A nanobody against a RelE/StbE family toxin from Roseococcus

The starting design was a nanobody modelled against a largely helical face of an addiction module toxin of the RelE/StbE family, from Roseococcus. All structures and effects described here were computed, not determined by experiment. Residues are numbered sequentially along each chain, without an antibody numbering scheme.

Target: MSGELPVHWSPAALRDLDGVLAYLTAQNPLAAERLVEEILDASDSLATLAHRGKPGRVPGTREMLTDRPYVLVYRVEEGQGVRVLRLWHAAIIR

Starting nanobody: EVQLAESGGGLVEPGGSLRLSCAASGRPFYILLPGWGRQAPGKQRELVATISGDQGTFYVDSVKGRFTISRDNAKNTVYLQMNSLKPEDTAVYYCNAIYVDSGNQFRRSWGQGTQVTVSS

Predicted starting complex, target first:
Amino acid sequence: MSGELPVHWSPAALRDLDGVLAYLTAQNPLAAERLVEEILDASDSLATLAHRGKPGRVPGTREMLTDRPYVLVYRVEEGQGVRVLRLWHAAIIR
Amino acid sequence: EVQLAESGGGLVEPGGSLRLSCAASGRPFYILLPGWGRQAPGKQRELVATISGDQGTFYVDSVKGRFTISRDNAKNTVYLQMNSLKPEDTAVYYCNAIYVDSGNQFRRSWGQGTQVTVSS
């Protein structure tokens, strides 16, 4: 009920995911499929766990590290839910 | 709901060419990991080719250099150009994809399949 937030992906975040998948697909398409599943699971967890992400490097955002070395960058938008803004590789860090 | 529809199959002589198309209907917001599989009689379905982005391509070894996968995001369509066809390529070809629907949910879909027959 009130404990779950809708989770939406921005076009930029989808392009980030597609870029990561393009790299993996060329080497191992099964790894690309597993990555999608893992990232989607992490994204779905934001419906109840968005508060557990760390304050993000970009003001107003939060960050959640996934099982693979990717970081979901998101914002909690009052009355609208969680918006995933970017997907960053943790090794390419700011 | 998004449906995938294949076209372009048919009967062709060895050495010939066919171009398969896979059109997505139902207005997906975004299509991820579109690709092609095939199933020959008495065999299990196998992956043939997958594309992500414009250049993240994979091909099973038996079709490398002969098949080319591409996509047109404006039309939500994925293509498989098949050249130098061999009798071993005879199969039902299926497209598939993970997509994001208008409700921002991820789903997977397979098409109904299109028959490709390569024989003299």
């Amino acid at each position: 009920m009130s404990g779950e937030l809708p989770v939406h992906w921005s076009p930029a975040a989808l392009r980030d995911l597609d870029g990561v998948l393009a790299y993996l697909t060329a080497q191992n398409p099964l790894a690309a499929e597993r990555l999608v599943e893992e990232i989607l699971d992490a994204s779905d967890s934001l419906a109840t766990l968005a508060h557990r992400g760390k304050p993000g490097r970009v003001p107003g955002t939060r960050e959640m590290l996934t099982d693979r070395p990717y970081v979901l960058v998101y914002r909690v938008e009052e009355g609208q839910g969680v918006r995933v803004l970017r997907l960053w590789h943790a090794a390419i860090i700011r | 709901e998004v449906q995938l529809a294949e076209s372009g199959g048919g009967l062709v002589e060895p050495g010939g060419s066919l171009r398969l198309s896979c059109a997505a209907s139902g207005r997906p917001f975004y299509i991820l990991l579109p690709g092609w599989g095939r199933q020959a009689p008495g065999k299990q379905r196998e992956l043939v080719a997958t594309i992500s982005g414009d250049q993240g391509t994979f091909y099973v070894d038996s079709v490398k250099g002969r098949f080319t996968i591409s996509r047109d995001n404006a039309k939500n369509t994925v293509y498989l150009q098949m050249n130098s066809l061999k009798p071993e390529d005879t199969a039902v070809y299926y497209c598939n994809a993970i997509y994001v629907d208008s409700g921002n949910q991820f789903r997977r879909s397979w098409g109904q399949g299109t028959q490709v027959t390569v024989s003299s």

In the binder's CDR1, Phe29 and Tyr30 rested on target Leu14, Leu32 on Leu17 and Asp18, and Leu33 on Leu21. Framework Leu47 and CDR2 residues Thr50 and Phe58 covered target Thr25 and Pro29. From CDR3, Asn104 hydrogen-bonded to target His8, Phe106 lay against Leu14 and Leu40, and Arg108 formed a salt bridge with Glu33. Each variant was built on and compared with the baseline, the best design up to that point.

The F58L variant's predicted affinity was lower than the baseline's. The aromatic ring had covered target Thr25 and Pro29, and branched leucine may have fitted there less well, though no reliable pose emerged to show it.

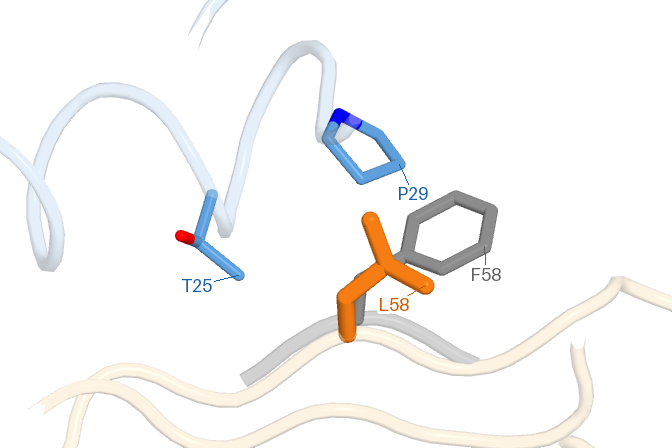
F58L laid onto the earlier pose near target Thr25 and Pro29, with the old side chain gray, the new one orange and target residues blue. Dashes in these pictures mark polar contacts in a single prediction; the description keeps to bonds found in a majority of the models.

S52F+G56K+F106L+R108H was predicted to perform like the baseline. In a shifted pose, CDR2's Phe52 lay on target Ala22 and Thr25, while Lys56 found no lasting partner. Leu106 exchanged target Leu14 for Trp9, and His108 gave up the salt bridge to rest on Leu40. The CDR3 backbone gained hydrogen bonds to His8 and Trp9, so gains and losses may have cancelled.

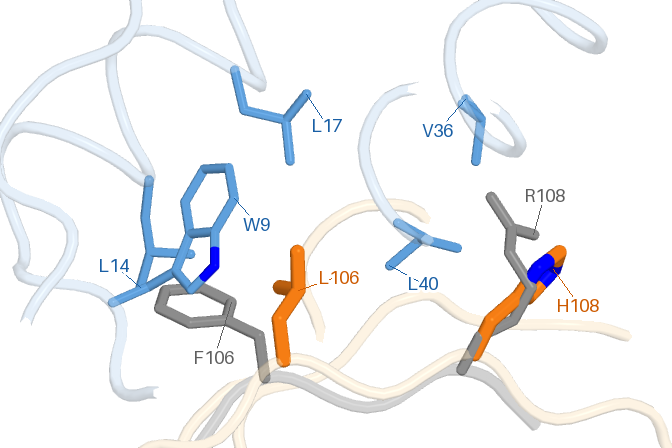
F106L and R108H near target Trp9, Leu14 and Leu40, with the old binder laid onto the new pose.

With N104L, the binder was expected to bind about as tightly. Leucine lost the hydrogen bond to target His8 but still leaned against it, suggesting that the bond contributed little.

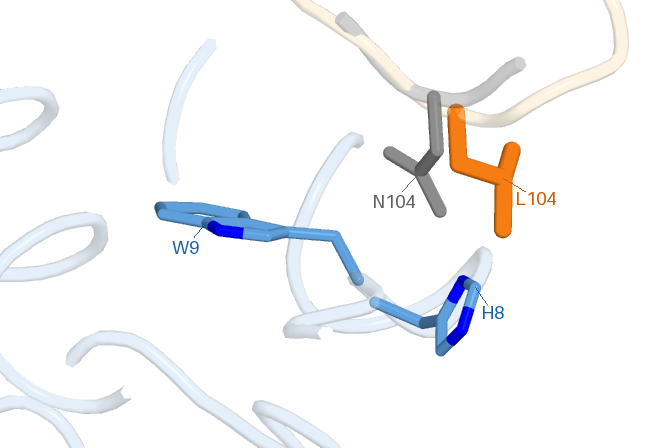
N104L beside target His8 and Trp9.

The F29L+L33I+S52Y+R108D variant was modelled as a weaker binder, with no dependable pose. It altered CDR1 contacts with target Leu14 and Leu21, enlarged residue 52 and put an acid where arginine had paired with Glu33. Repulsion was plausible, but no mutation could be singled out.

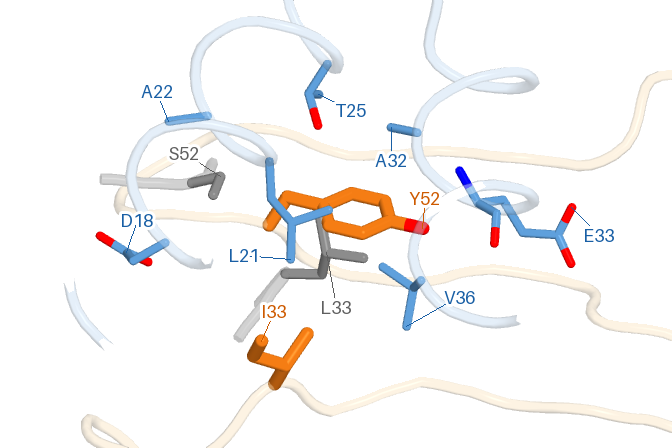
S52Y and L33I near target Asp18, Leu21, Ala22 and Val36.

As for Y30H+L32H, predicted binding suffered, and the pose became uncertain. The original residues had covered target Leu14, Leu17 and Asp18, and the more polar histidines probably suited this leucine-rich patch poorly.

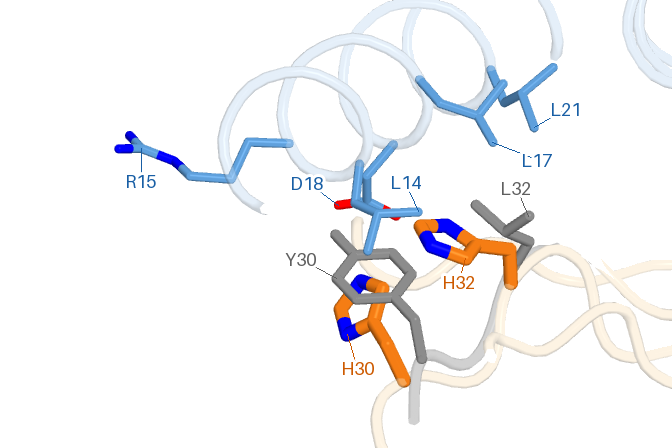
L32H and Y30H near target Leu14, Leu17 and Asp18.

Compared with the baseline, S52D+F58M+N104S+F106N had lower computed affinity. No convincing pose remained. The variant removed aromatic cover from target Pro29 and Leu40, shortened the partner of His8 and introduced an acid near Asp18, any of which could have contributed.

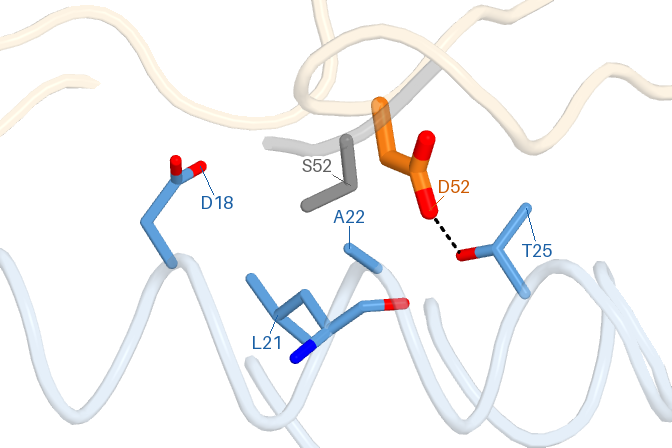
S52D near target Asp18, Leu21, Ala22 and Thr25.

S52F alone was predicted to underperform the baseline and gave no trustworthy pose. Serine had only grazed target Asp18 and Ala22. The ring tolerated earlier may have needed the accompanying mutations and shifted pose to find room.

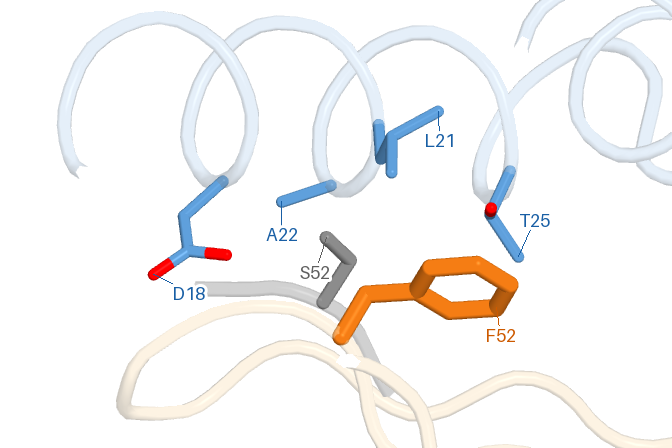
S52F near target Asp18, Ala22 and Thr25.

With L33M+F58G, the binder was expected to bind more tightly, and this became the baseline. Flexible Met33 kept target Leu21 and also reached Ala32, Glu33 and Val36. Gly58 largely released Thr25 and Pro29, the pose shifted, and binder Leu47 gained target Leu30. Losing the ring may have let the binder settle differently, but neither mutation was tested alone.

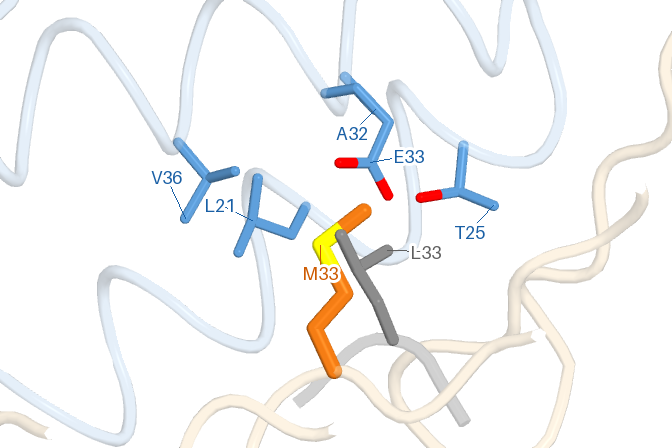
L33M among target Leu21, Ala32, Glu33 and Val36.

The G58D+I98F+Q105N+F106I variant was modelled as a far weaker binder, without a credible pose. It added charge near target Pro29 and, in CDR3, enlarged the residue on Val36, shortened the one near Pro6 and reshaped the one on Leu17 and Leu40. The cause remained unresolved.

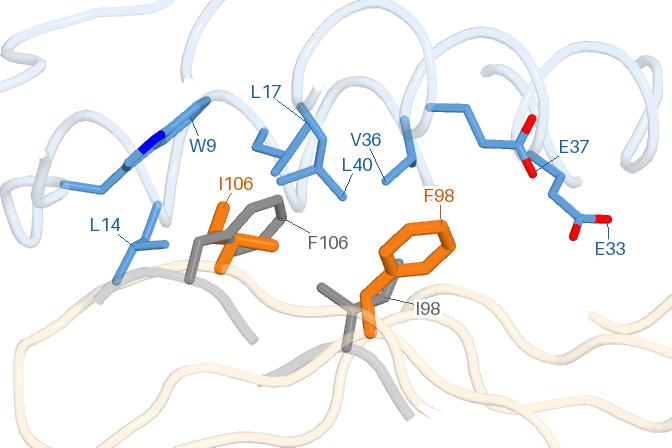
F106I and I98F near target Leu17, Val36 and Leu40.

In the case of F106L, predicted binding improved greatly, and the mutation was carried forward. Leucine kept phenylalanine's contacts with target Leu17 and Leu40 and added Trp9, while binder Ser52 gained a hydrogen bond to the Ala22 backbone. The smaller side chain apparently fitted this hydrophobic site better than a rigid ring.

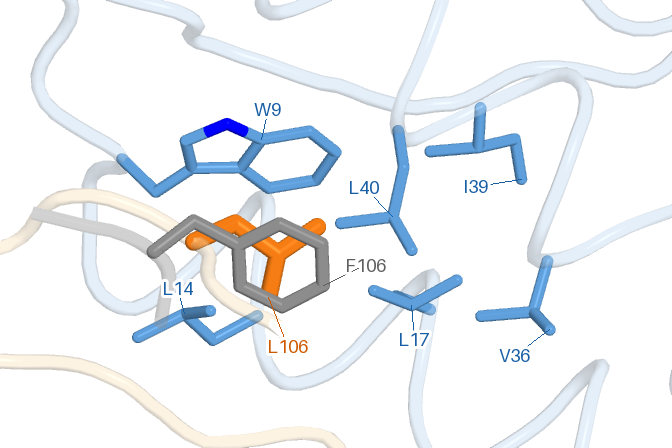
F106L among target Trp9, Leu17 and Leu40.

The G53L+G58D variant's predicted affinity was far below the baseline's, and its pose was unreliable. These CDR2 glycines had skimmed target Asp18 and the Thr25–Pro29 patch, respectively. Side chains may have crowded the interface or strained the loop. G58D had now appeared in two much weaker predictions, though never alone.

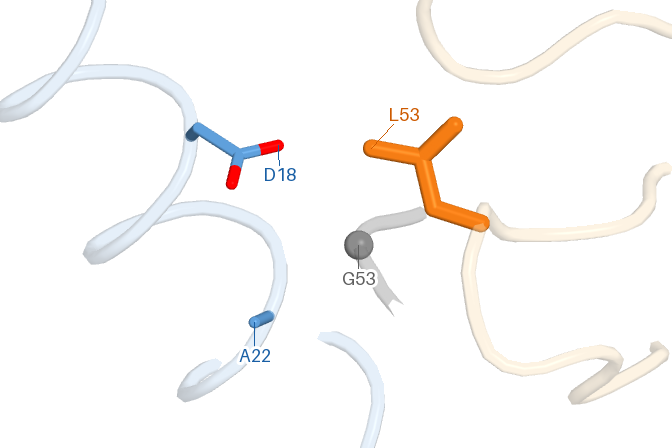
G53L near target Asp18 and Ala22.

I98W was predicted to underperform the baseline by a wide margin. Tryptophan still touched target Val36, but binder Leu106 lost Leu17, suggesting that the bulky indole disturbed neighbouring packing.

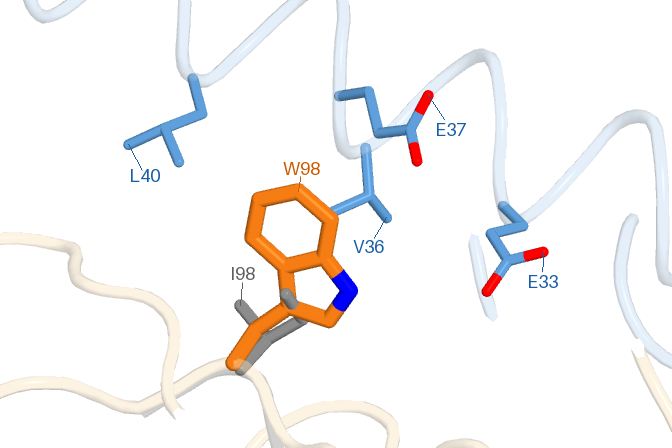
I98W near target Glu33, Val36 and Leu40.

With G56Y+Q105W+R107Y+R108N, the binder was expected to bind far less tightly. Tyr56 met target Ala22 and Trp105 met Pro6, while Tyr107, like the arginine before it, only brushed Leu40. Asn108 lost the salt bridges that arginine by then made to both Glu33 and Glu37, a likely part of the cost.

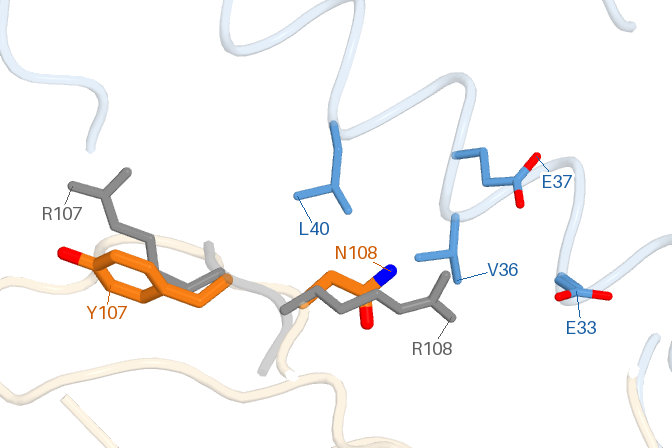
R108N and R107Y near target Glu33, Glu37 and Leu40.

The L32M+S52E+V100P+N104Y variant was modelled as a much weaker binder. The pose shifted, Met32 let go of target Leu17 and Asp18, and Met33 left Leu21 and Val36 to take its place. Glu52 brought negative charge close to Asp18. Pro100 and Tyr104 kept their predecessors' contacts with Leu14, His8 and Trp9, so suspicion fell on repulsion and the rearranged CDR1.

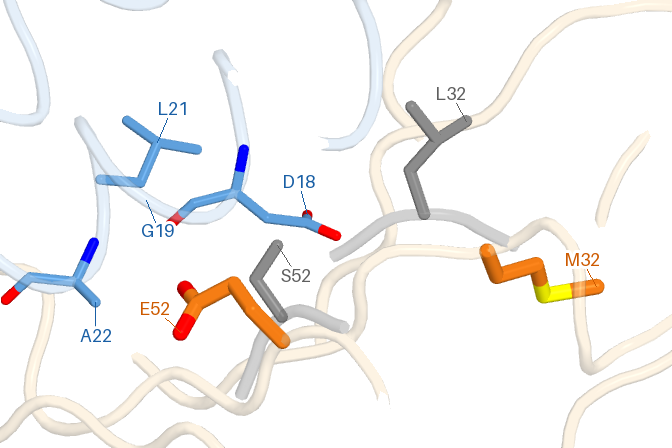
S52E and L32M near target Asp18, Leu21 and Ala22, with the old binder laid onto the new pose.

As for S52V+I98V+V100I+R107K, predicted binding improved, making this the baseline. Val52 gave up serine's hydrogen bond but nestled against target Asp18, Leu21, Ala22 and Thr25, while binder Met33 lost Leu21. Val98 added Leu40 to its Val36 contact, Ile100 stayed on Leu14, and Lys107 remained peripheral. Compact nonpolar groups seemed to suit the surface, although the credit could not be divided.

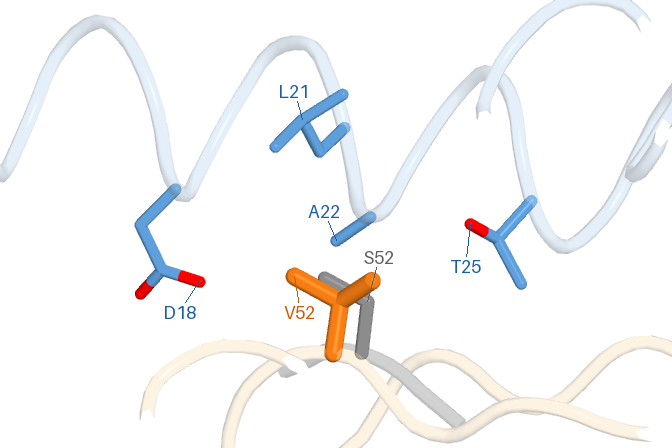
S52V among target Asp18, Leu21, Ala22 and Thr25.

The R108Y variant's computed affinity was lower than the baseline's. Tyrosine retained contact with target Leu40 but lost the salt bridges to Glu33 and Glu37, suggesting that packing alone did not replace the charge.

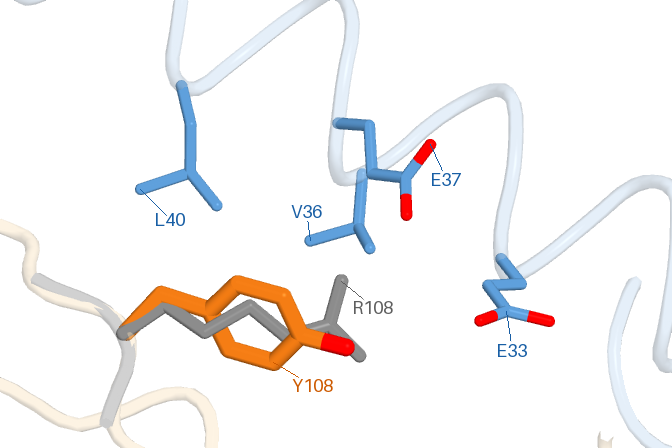
R108Y near target Glu33, Glu37 and Leu40.

The best design overall carried L33M+S52V+F58G+I98V+V100I+F106L+R107K. It was predicted to bind far better than the starting nanobody, with a confidently modelled interface.

Final nanobody: EVQLAESGGGLVEPGGSLRLSCAASGRPFYILMPGWGRQAPGKQRELVATIVGDQGTGYVDSVKGRFTISRDNAKNTVYLQMNSLKPEDTAVYYCNAVYIDSGNQLKRSWGQGTQVTVSS

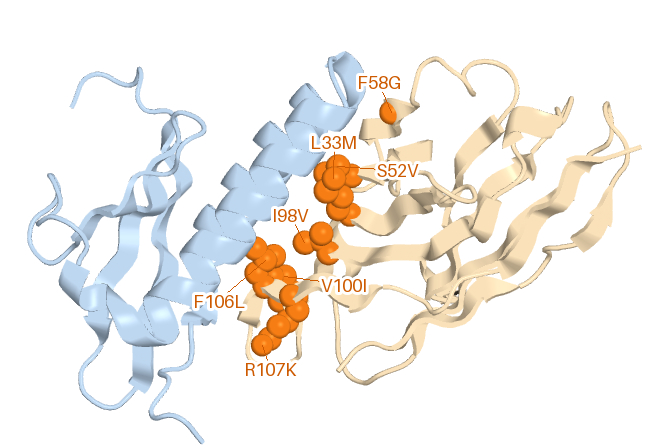
The final complex, with the target pale blue, the binder pale orange and side chains that differ from the start as orange spheres.

The predictions favored modestly sized nonpolar side chains against this target. The clearest case was binder Leu106 on target Trp9, Leu17 and Leu40. Around it, Val98 and Met33 covered Val36, Ile100 covered Leu14, Leu32 covered Leu17 and Asp18, and Val52 covered Leu21 and Ala22, although support for these came from combined mutations. Binder Leu47 and Thr50 held the Thr25–Leu30 end, with glycine accepted at 58 alongside Met33.

At the edges, the predictions favored arginine at binder position 108, facing target Glu33 and Glu37, and the final CDR3 used backbone hydrogen bonds to His8 and Trp9, where the side chain at 104 seemed less important. They disfavored tryptophan at 98 and phenylalanine alone at 52 and, less certainly, acids at 52 or 58 and polar replacements over the target's leucines.